Mutating an antibody Fv against a Streptomyces WYL domain-containing protein

The target is a WYL domain-containing protein from an unclassified Streptomyces, possibly just one domain of it. The binder is an antibody Fv, with its heavy and light chains each numbered sequentially. Every structure and binding outcome here comes from computation, not measurement.

Target sequence: MIRTLRTARRSLRAALAAGRHMVSAAISAHHRLLVRLLAAADTGAVVRIRYQDQHGTVSVRDISPHTLRPTNAGDITVRAFDWRDGEDTTFRTDRIQLAA

Starting binder: VH: QVQLQESGPGLVKPSETLSLTCSISGVSISGNVWSWIRQSPGKGLEWIGYILTVEFTYYNPSLKSRLTISVDTSKNQFSLKITSVTAADTAVYYCASARVKRAIALEYWGQGTPVTVSS VL: EIVLTQSPATLSVSPGGRASLSCRASQSMSKYLSWYQQKPGQAPRLVIYGTSKLATDISPRFSGSRSGTDFNLTISRMQSGDFAVYFCQQLRDYILTFGQGTKLEIK

A model of the two together, with the target as the first chain:
């Protein structure tokens, strides 16, 4: 009884800690992305991204960021020149991952 | 003041390698788009390839198997090699540059260098 | 792949007149296109970028516009230095494409 309860409590604490680490890592990854995009907008650097569109399709693009803006819904978007499509496009930053 | 200048042999024998260099002054090679364009009699302007911020190289698919574009940042130069040349490669060759944040507009051009492929 | 078709191949205009040159993209949703001027023995010179923006040191007599896949370059009050060959250019799928050119000559 006591050994079983102690084991169960350790397992729950481990699962909660793993969940907190995953959320913290995702927030940190998104924060690093925003810092990278802001720096690129300032310096003129090109950023290679993996983007998932509204239909779930994933593509790799090279972009030249112009500006980042919050939306009323609380999302952050980046307006950038899209070298694939040859035009300025607005990307949702929550749909972006940095690509190597 | 930004200046680009092409250099290299004006005459190249068939089957050999065409090799050109673009020297850049007035701006660092980092942070820009560096392109090679050629113009042959009766064919107009043909894009060869570009380097995007010294990291990403894109080639005209029709020429890609024969092309190398490379950068020497210490000399502020970029170069073009085309292997296995034929008479169809006879043209005036230009280097040109664009800023990365502009809807790719080749703002600065070299004066052009004529290259003839002939025995 | 984008094909840029320029029309007319040759346009004759009197000095002081108005020229209108057309460039049609075969497909693409891109709204951006550049125009270049080339005089004999010279490199091309950027005149319009981003469809309608004047390049550095280009007269406001030059203007650019778009309707769908049709792009136009207009030159008002033609001067002797405006008679040249004009090329349009677009970027798509990392490929630069040039139109075949329109020769603008004195009438």
């Amino acid at each position: 009884m006591i050994r079983t309860l102690r084991t169960a409590r350790r397992s729950l604490r481990a699962a909660l800690a793993a969940g907190r680490h995953m959320v913290s890592a995702a927030i940190s990854a998104h924060h690093r992305l925003l810092v990278r995009l802001l720096a690129a907008a300032d310096t003129g650097a090109v950023v290679r991204i993996r983007y998932q569109d509204q239909h779930g399709t994933v593509s790799v693009r090279d972009i030249s960021p112009h500006t980042l803006r919050p939306t009323n819904a609380g999302d952050i978007t980046v307006r950038a020149f899209d070298w694939r499509d040859g035009e300025d496009t607005t990307f949702r930053t929550d749909r972006i991952q940095l690509a190597a | 003041q930004v200046q680009l200048q092409e250099s290299g042999p004006g005459l190249v024998k068939p089957s050999e390698t065409l090799s050109l260099t673009c020297s850049i002054s007035g701006v660092s090679i980092s942070g820009n788009v560096w392109s090679w364009i050629r113009q042959s009699p009766g064919k107009g302007l043909e894009w060869i390839g570009y380097i995007l911020t010294v990291e990403f190289t894109y080639y005209n698919p029709s020429l890609k198997s024969r092309l190398t574009i490379s950068v020497d940042t210490s000399k502020n130069q970029f170069s073009l090699k085309i292997t296995s040349v034929t008479a169809a490669d006879t043209a005036v060759y230009y280097c040109a540059s664009a800023r990365v944040k502009r809807a790719i507009a080749l703002e600065y051009w070299g004066q052009g260098t004529p290259v003839t492929v002939s025995s | 792949e984008i094909v840029l078709t320029q029309s007319p191949a040759t346009l004759s205009v009197s000095p002081g007149g108005r020229a209108s040159l057309s460039c049609r993209a075969s497909q693409s949703m891109s709204k951006y296109l550049s125009w270049y001027q080339q005089k004999p023995g010279q490199a091309p010179r950027l005149v319009i970028y981003g469809t309608s923006k004047l390049a550095t040191d280009i007269s406001p007599r030059f203007s650019g516009s778009r309707s769908g896949t049709d792009f136009n370059l207009t030159i008002s009050r033609m001067q002797s230095g405006d008679f040249a060959v004009y090329f349009c250019q677009q970027l798509r799928d990392y490929i630069l494409t040039f139109g075949q050119g329109t020769k603008l000559e004195i009438k």

The site on the target includes helical Thr43, the loops Gly44–Val46 and Trp83–Asp85, and strand residues such as Asp62, Ser64, His66, Phe81 and Glu87. Each variant is made from, and compared with, the best design so far, called the parent.

Variant 1. Heavy p.Leu52Ile and p.Phe56Asn alter CDR-H2, where Leu52 rests against target Val46 and Trp83, and Phe56 against target Val46 and Arg48. The binder bearing both is predicted to outperform the starting design and becomes the parent. Ile52 keeps its partners, Asn56 keeps only Val46, and light Arg92 gains a salt bridge to target Asp85. The loop may fit better, but this variant cannot separate the two mutations.

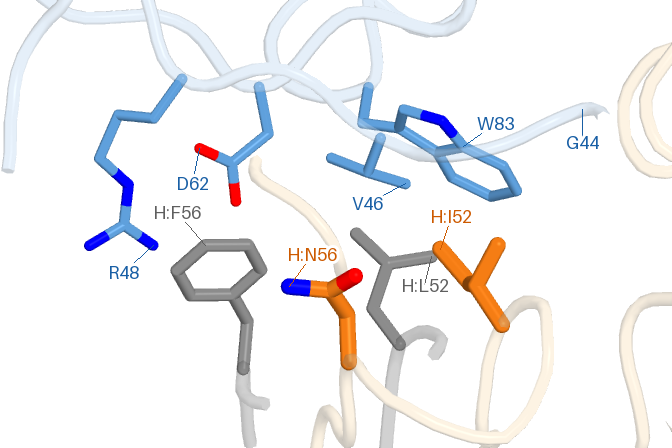
Heavy p.Leu52Ile and p.Phe56Asn near target Val46, Arg48 and Trp83, with old side chains gray, new ones orange and target residues blue. Dashes in these pictures mark polar contacts in a single prediction; a bond that most other predictions lack is treated as absent in the text.

Variant 2. Heavy p.Ala103Gly removes a CDR-H3 methyl group that touches target Phe81. In the model, this destabilizes the complex, so the parent stays. Gly103 only grazes target Phe81 and Trp83, and the light Arg92 salt bridge disappears. Glycine probably leaves a gap and loosens the loop.

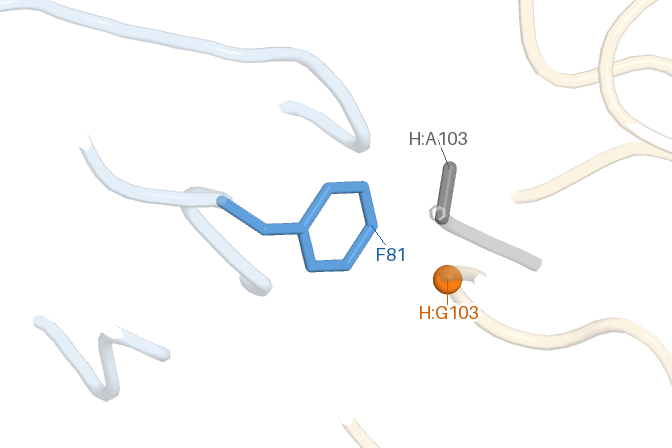
Heavy p.Ala103Gly beside target Phe81.

Variant 3. Heavy p.Val33Asp replaces a CDR-H1 valine lying against target Trp83. Predicted binding strength is lower than for the parent, and the mutation is dropped. Asp33 finds no steady partner. A carboxylate is costly to strip of water, and likely suits the tryptophan ring less well than a nonpolar side chain.

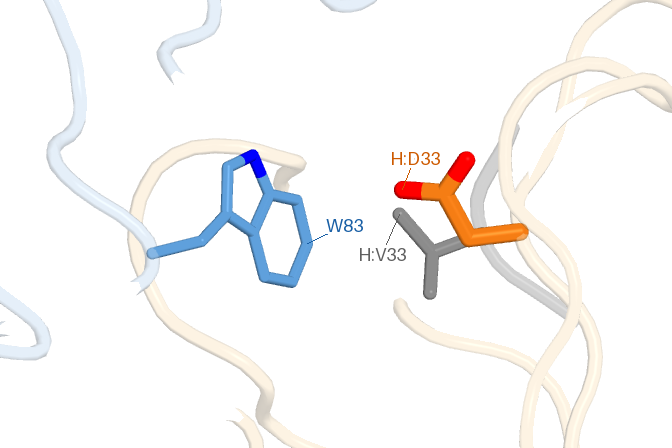
Heavy p.Val33Asp beside target Trp83.

Variant 4. Heavy p.Ile52Trp comes with light p.Asp93Tyr in CDR-L3. Ile52 touches target Val46 and Trp83, while Asp93 forms a backbone-to-backbone hydrogen bond with target Arg84. This binder is expected to bind more weakly than the parent and is set aside. Trp52 additionally reaches target Asp62, and Tyr93 keeps the bond while leaning on Arg84, but the light Arg92 salt bridge is lost. The added bulk may displace neighbors.

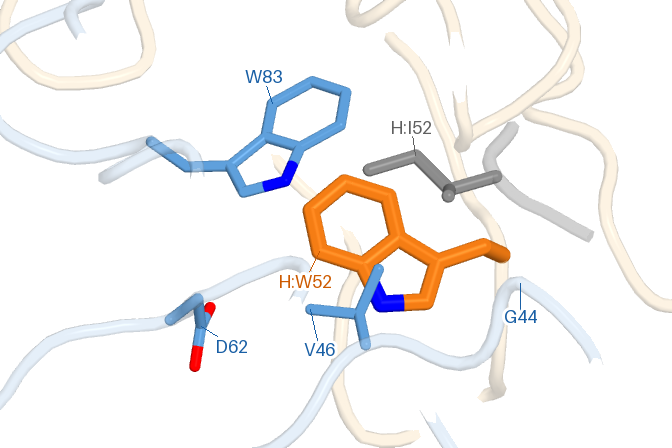
Heavy p.Ile52Trp with target Val46, Asp62 and Trp83.

Variant 5. Heavy p.Tyr50Phe removes the hydroxyl from a CDR-H2 residue touching target Trp83. With it in place, the target is predicted to be engaged worse, and Tyr50 stays. Phe50 has no lasting target contact, and the light chain loses bonds to target Asp85 and Glu87. The hydroxyl may supply the reach or orientation needed to meet Trp83.

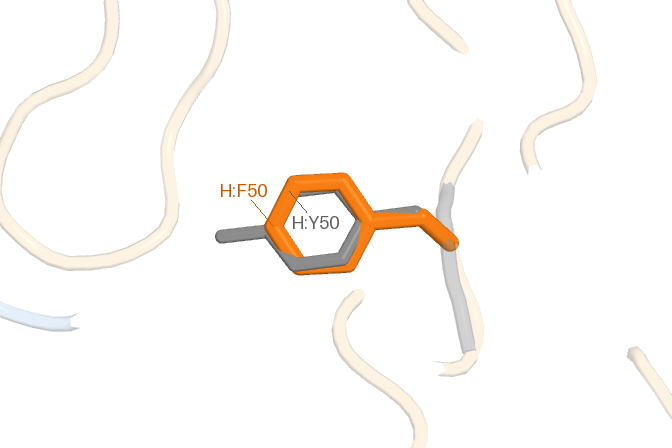
Heavy p.Tyr50Phe, with the old binder laid onto the new pose and no target residue close enough to draw.

Variant 6. Light p.Asp93Glu and p.Tyr94Thr change adjacent CDR-L3 residues. Asp93 bonds to the target Arg84 backbone. Tyr94 lies against target Asp62, Trp83 and Arg84, and hydrogen-bonds to the backbones of the first two. The model indicates greatly impaired binding, and neither mutation is kept. The backbone-to-backbone bonds to Arg84 and Trp83 survive, but Thr94 loses the tyrosine's other contacts. The missing ring is the likelier cause, although it is not isolated.

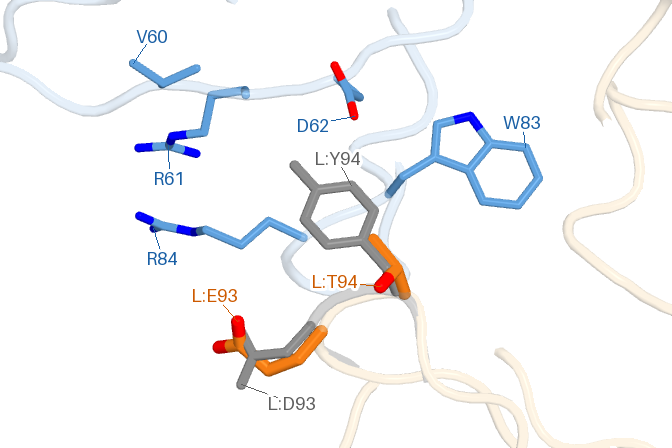
Light p.Tyr94Thr and p.Asp93Glu with target Asp62, Trp83 and Arg84.

Variant 7. Light p.Tyr32Glu replaces a CDR-L1 ring that touches target Glu87 and Asp88 and hydrogen-bonds to the latter. The binder bearing it outperforms the parent in the prediction and takes its place. Glu32 still touches Glu87 and bonds to the Asp88 backbone, despite the like charge nearby. Heavy Thr53 gains a hydrogen bond to the target Gly44 backbone, and heavy Ala103 reaches target Trp83. The local contacts do not explain the gain, which may reflect a small shift of the whole Fv.

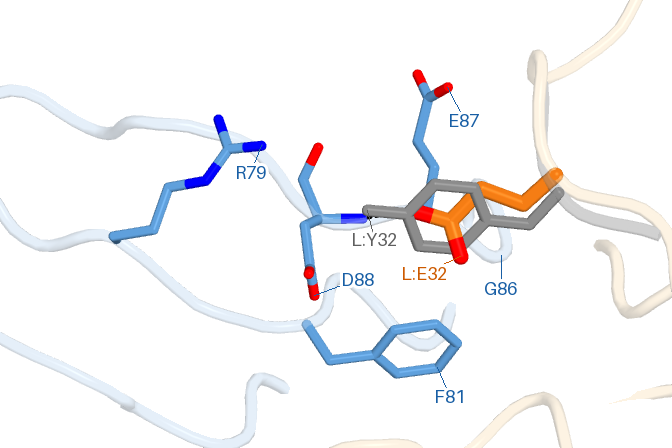
Light p.Tyr32Glu with target Phe81, Glu87 and Asp88.

Variant 8. Light p.Glu32Gln neutralizes the residue beside target Glu87 and Asp88, while light p.Leu91Ile reshapes a CDR-L3 residue touching target Phe81, Trp83 and Gly86. Together they destabilize the modelled complex and are discarded. Gln32 moves to Phe81 and Gly86, losing the Asp88 bond, and Ile91 retains only Trp83. Either loss could outweigh the relief from charge repulsion.

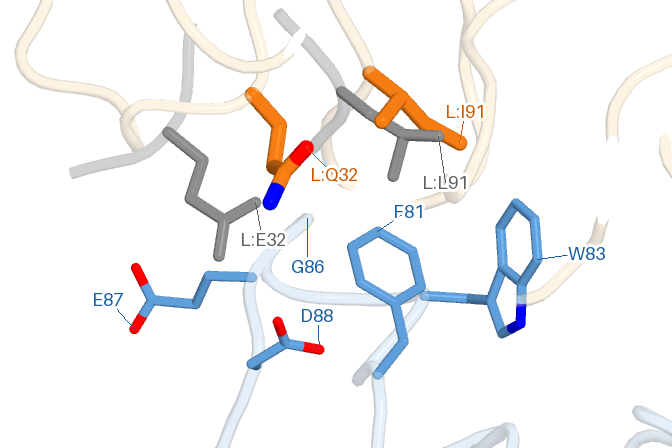
Light p.Glu32Gln and p.Leu91Ile with target Phe81, Trp83, Gly86 and Asp88.

Variant 9. Heavy p.Ile52Leu restores the original residue against target Val46 and Trp83, and heavy p.Lys101Arg changes a CDR-H3 residue touching target His66. Computed binding strength seems far lower than for the parent, which is retained. Leu52 adds contact with target Asp62, and Arg101 trades His66 for a hydrogen bond to the target Ala41 backbone. Heavy Thr53 loses target Gly44 and heavy Asn56 loses target Val46, suggesting a poorly seated CDR-H2.

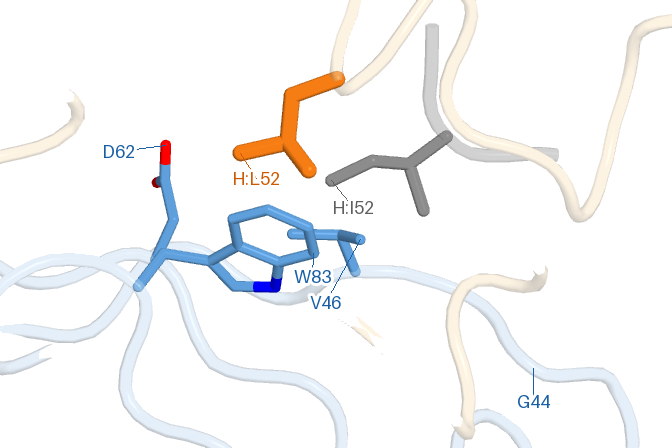
Heavy p.Ile52Leu with target Gly44, Val46, Asp62 and Trp83.

Variant 10. Heavy p.Ile52Leu is now evaluated alone, again at the contact with target Val46 and Trp83. This binder is predicted to bind far more weakly, so Ile52 remains. Leucine touches the same partners, yet the heavy Thr53 bond to target Gly44 again vanishes. Isoleucine branches nearer the backbone and may hold the loop in a better shape. This mutation alone could account for the drop in variant 9.

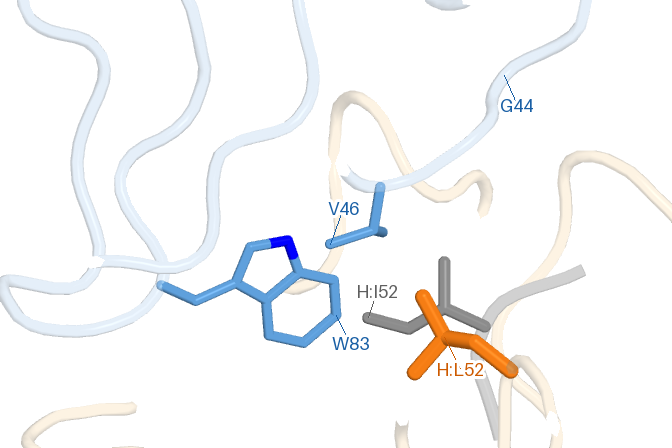
Heavy p.Ile52Leu with target Gly44, Val46 and Trp83.

Variant 11. Heavy p.Asn56Asp puts a charge against target Val46, and light p.Tyr94Leu replaces the ring spanning target Asp62, Trp83 and Arg84. With both in place, modelled engagement is far worse, and the parent stands. Asp56 still touches Val46, but Leu94 holds only Trp83, and heavy Tyr58 and Thr53 lose their bonds to target Asp62 and Gly44. As in variant 6, the missing tyrosine is a plausible but unproven cause.

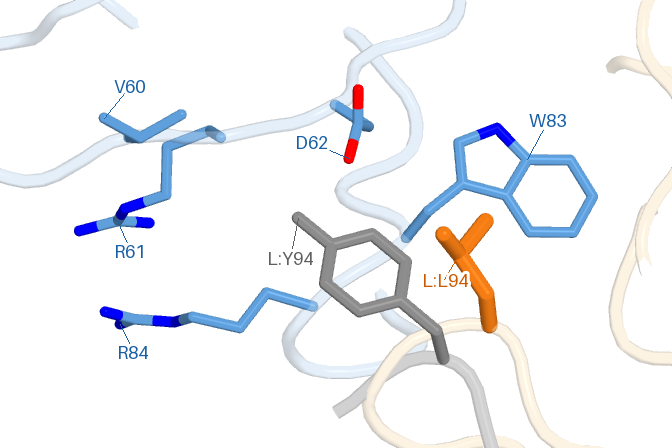
Light p.Tyr94Leu with target Asp62, Trp83 and Arg84.

Variant 12. Heavy p.Ala103Tyr enlarges a residue against target Phe81 and Trp83, and light p.Ser30Thr adds a methyl in CDR-L1 beside target Glu87. The prediction is impaired binding, so neither is carried forward. Tyr103 extends to target Ser64 and His66, while Thr30 keeps Glu87. The contacts alone do not explain the decline, though the ring may crowd a space that suits alanine.

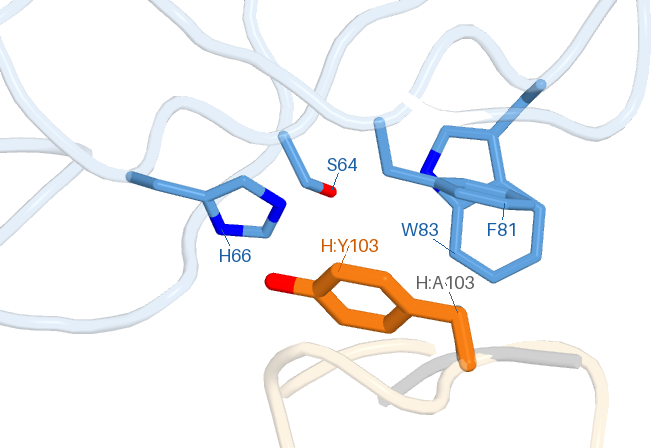
Heavy p.Ala103Tyr with target Ser64, His66, Phe81 and Trp83.

Variant 13. Heavy p.Ile104Val shortens a CDR-H3 residue that just brushes target Gly86. Light p.Arg92Lys changes the CDR-L3 residue salt-bridged to target Asp85. The binder bearing both is computed to outperform the parent and replaces it. Val104 settles against target Phe81, while Lys92 gives up the bridge and only skims target Trp83 to Asp85. Better nonpolar fit may be responsible, but neither mutation is tested alone.

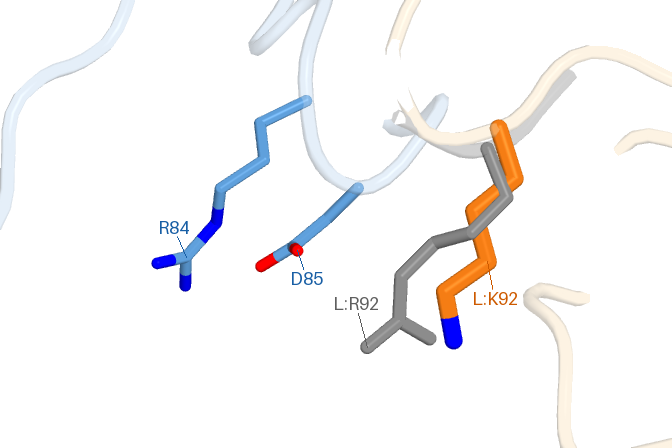
Light p.Arg92Lys with target Arg84 and Asp85.

Variant 14. Heavy p.Val100Leu lengthens a CDR-H3 residue in slight contact with target Gly44, Ser64, His66 and Phe81. This leaves the predicted stability of the complex about unchanged, and the parent stays. Leu100 meets Gly44 and Ser64 more fully, but heavy Lys101 leaves His66, and the bond to the target Thr43 backbone passes from heavy Gly31 to heavy Ser30. Gains and losses probably cancel.

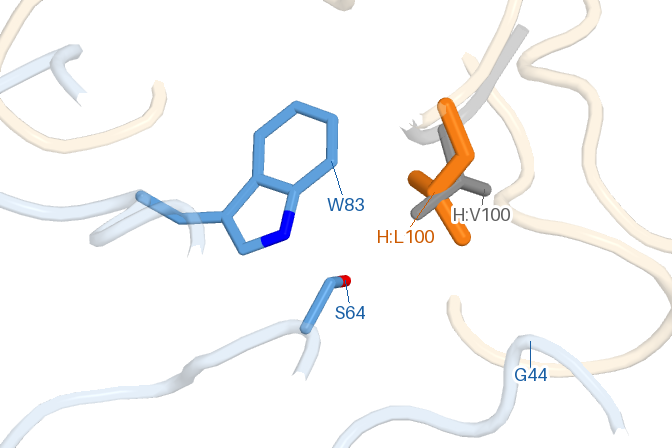
Heavy p.Val100Leu with target Gly44, Ser64 and Trp83.

Variant 15. Heavy p.Tyr58His replaces a CDR-H2 hydrogen-bond partner of target Asp62, and light p.Asp93Gly strips the side chain from the residue bonded to the target Arg84 backbone. Predicted binding strength is lower, and both are dropped. Gly93 keeps its bond, whereas His58 makes no steady contact. Histidine may be too short to reach Asp62, though glycine's flexibility could also contribute.

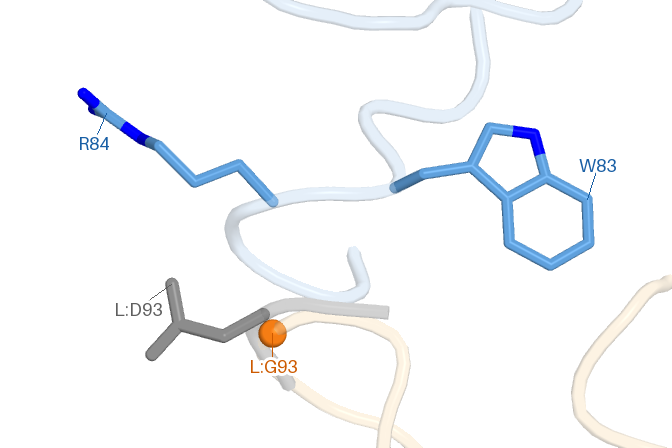
Light p.Asp93Gly with target Trp83 and Arg84.

The best design is variant 13, carrying heavy p.Leu52Ile, p.Phe56Asn and p.Ile104Val with light p.Tyr32Glu and p.Arg92Lys. It is predicted to bind far better than the start, with a confidently modelled interface.

Final binder: VH: QVQLQESGPGLVKPSETLSLTCSISGVSISGNVWSWIRQSPGKGLEWIGYIITVENTYYNPSLKSRLTISVDTSKNQFSLKITSVTAADTAVYYCASARVKRAVALEYWGQGTPVTVSS VL: EIVLTQSPATLSVSPGGRASLSCRASQSMSKELSWYQQKPGQAPRLVIYGTSKLATDISPRFSGSRSGTDFNLTISRMQSGDFAVYFCQQLKDYILTFGQGTKLEIK

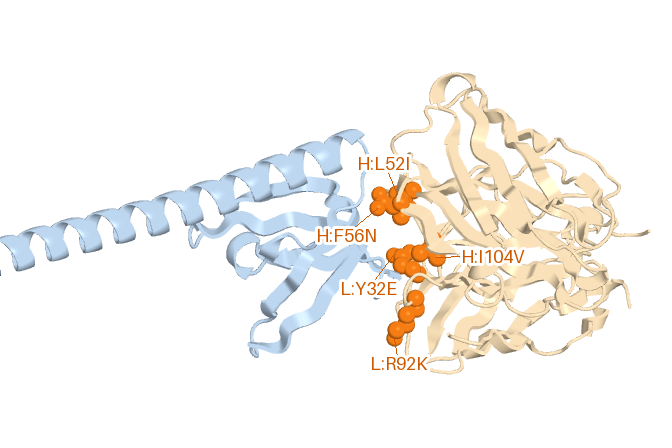
The whole final complex, with the target pale blue, the binder pale orange and side chains that differ from the start as orange spheres.

The predictions favor a binder that encloses target Trp83 with uncharged side chains: heavy Val33, Tyr50, Ile52 and Ala103, and light Leu91 and Tyr94. Shape matters, with isoleucine preferred to leucine at heavy 52, and small nonpolar residues at heavy 103 and 104 against target Phe81. Tyrosines at heavy 58 and light 94 appear suited to reaching target Asp62. Hydrogen bonds to the target backbone at Thr43, Gly44, Trp83 and Arg84 complete the fit. Glutamate is favored over tyrosine at light 32 despite its acidic neighbors on the target, and a salt bridge to target Asp85 appears dispensable.

The predictions disfavor aspartate at heavy 33, phenylalanine at heavy 50 and glycine at heavy 103. On evidence from paired mutations only, they also argue against replacing light Tyr94 or heavy Tyr58, or placing large rings at heavy 52 or 103.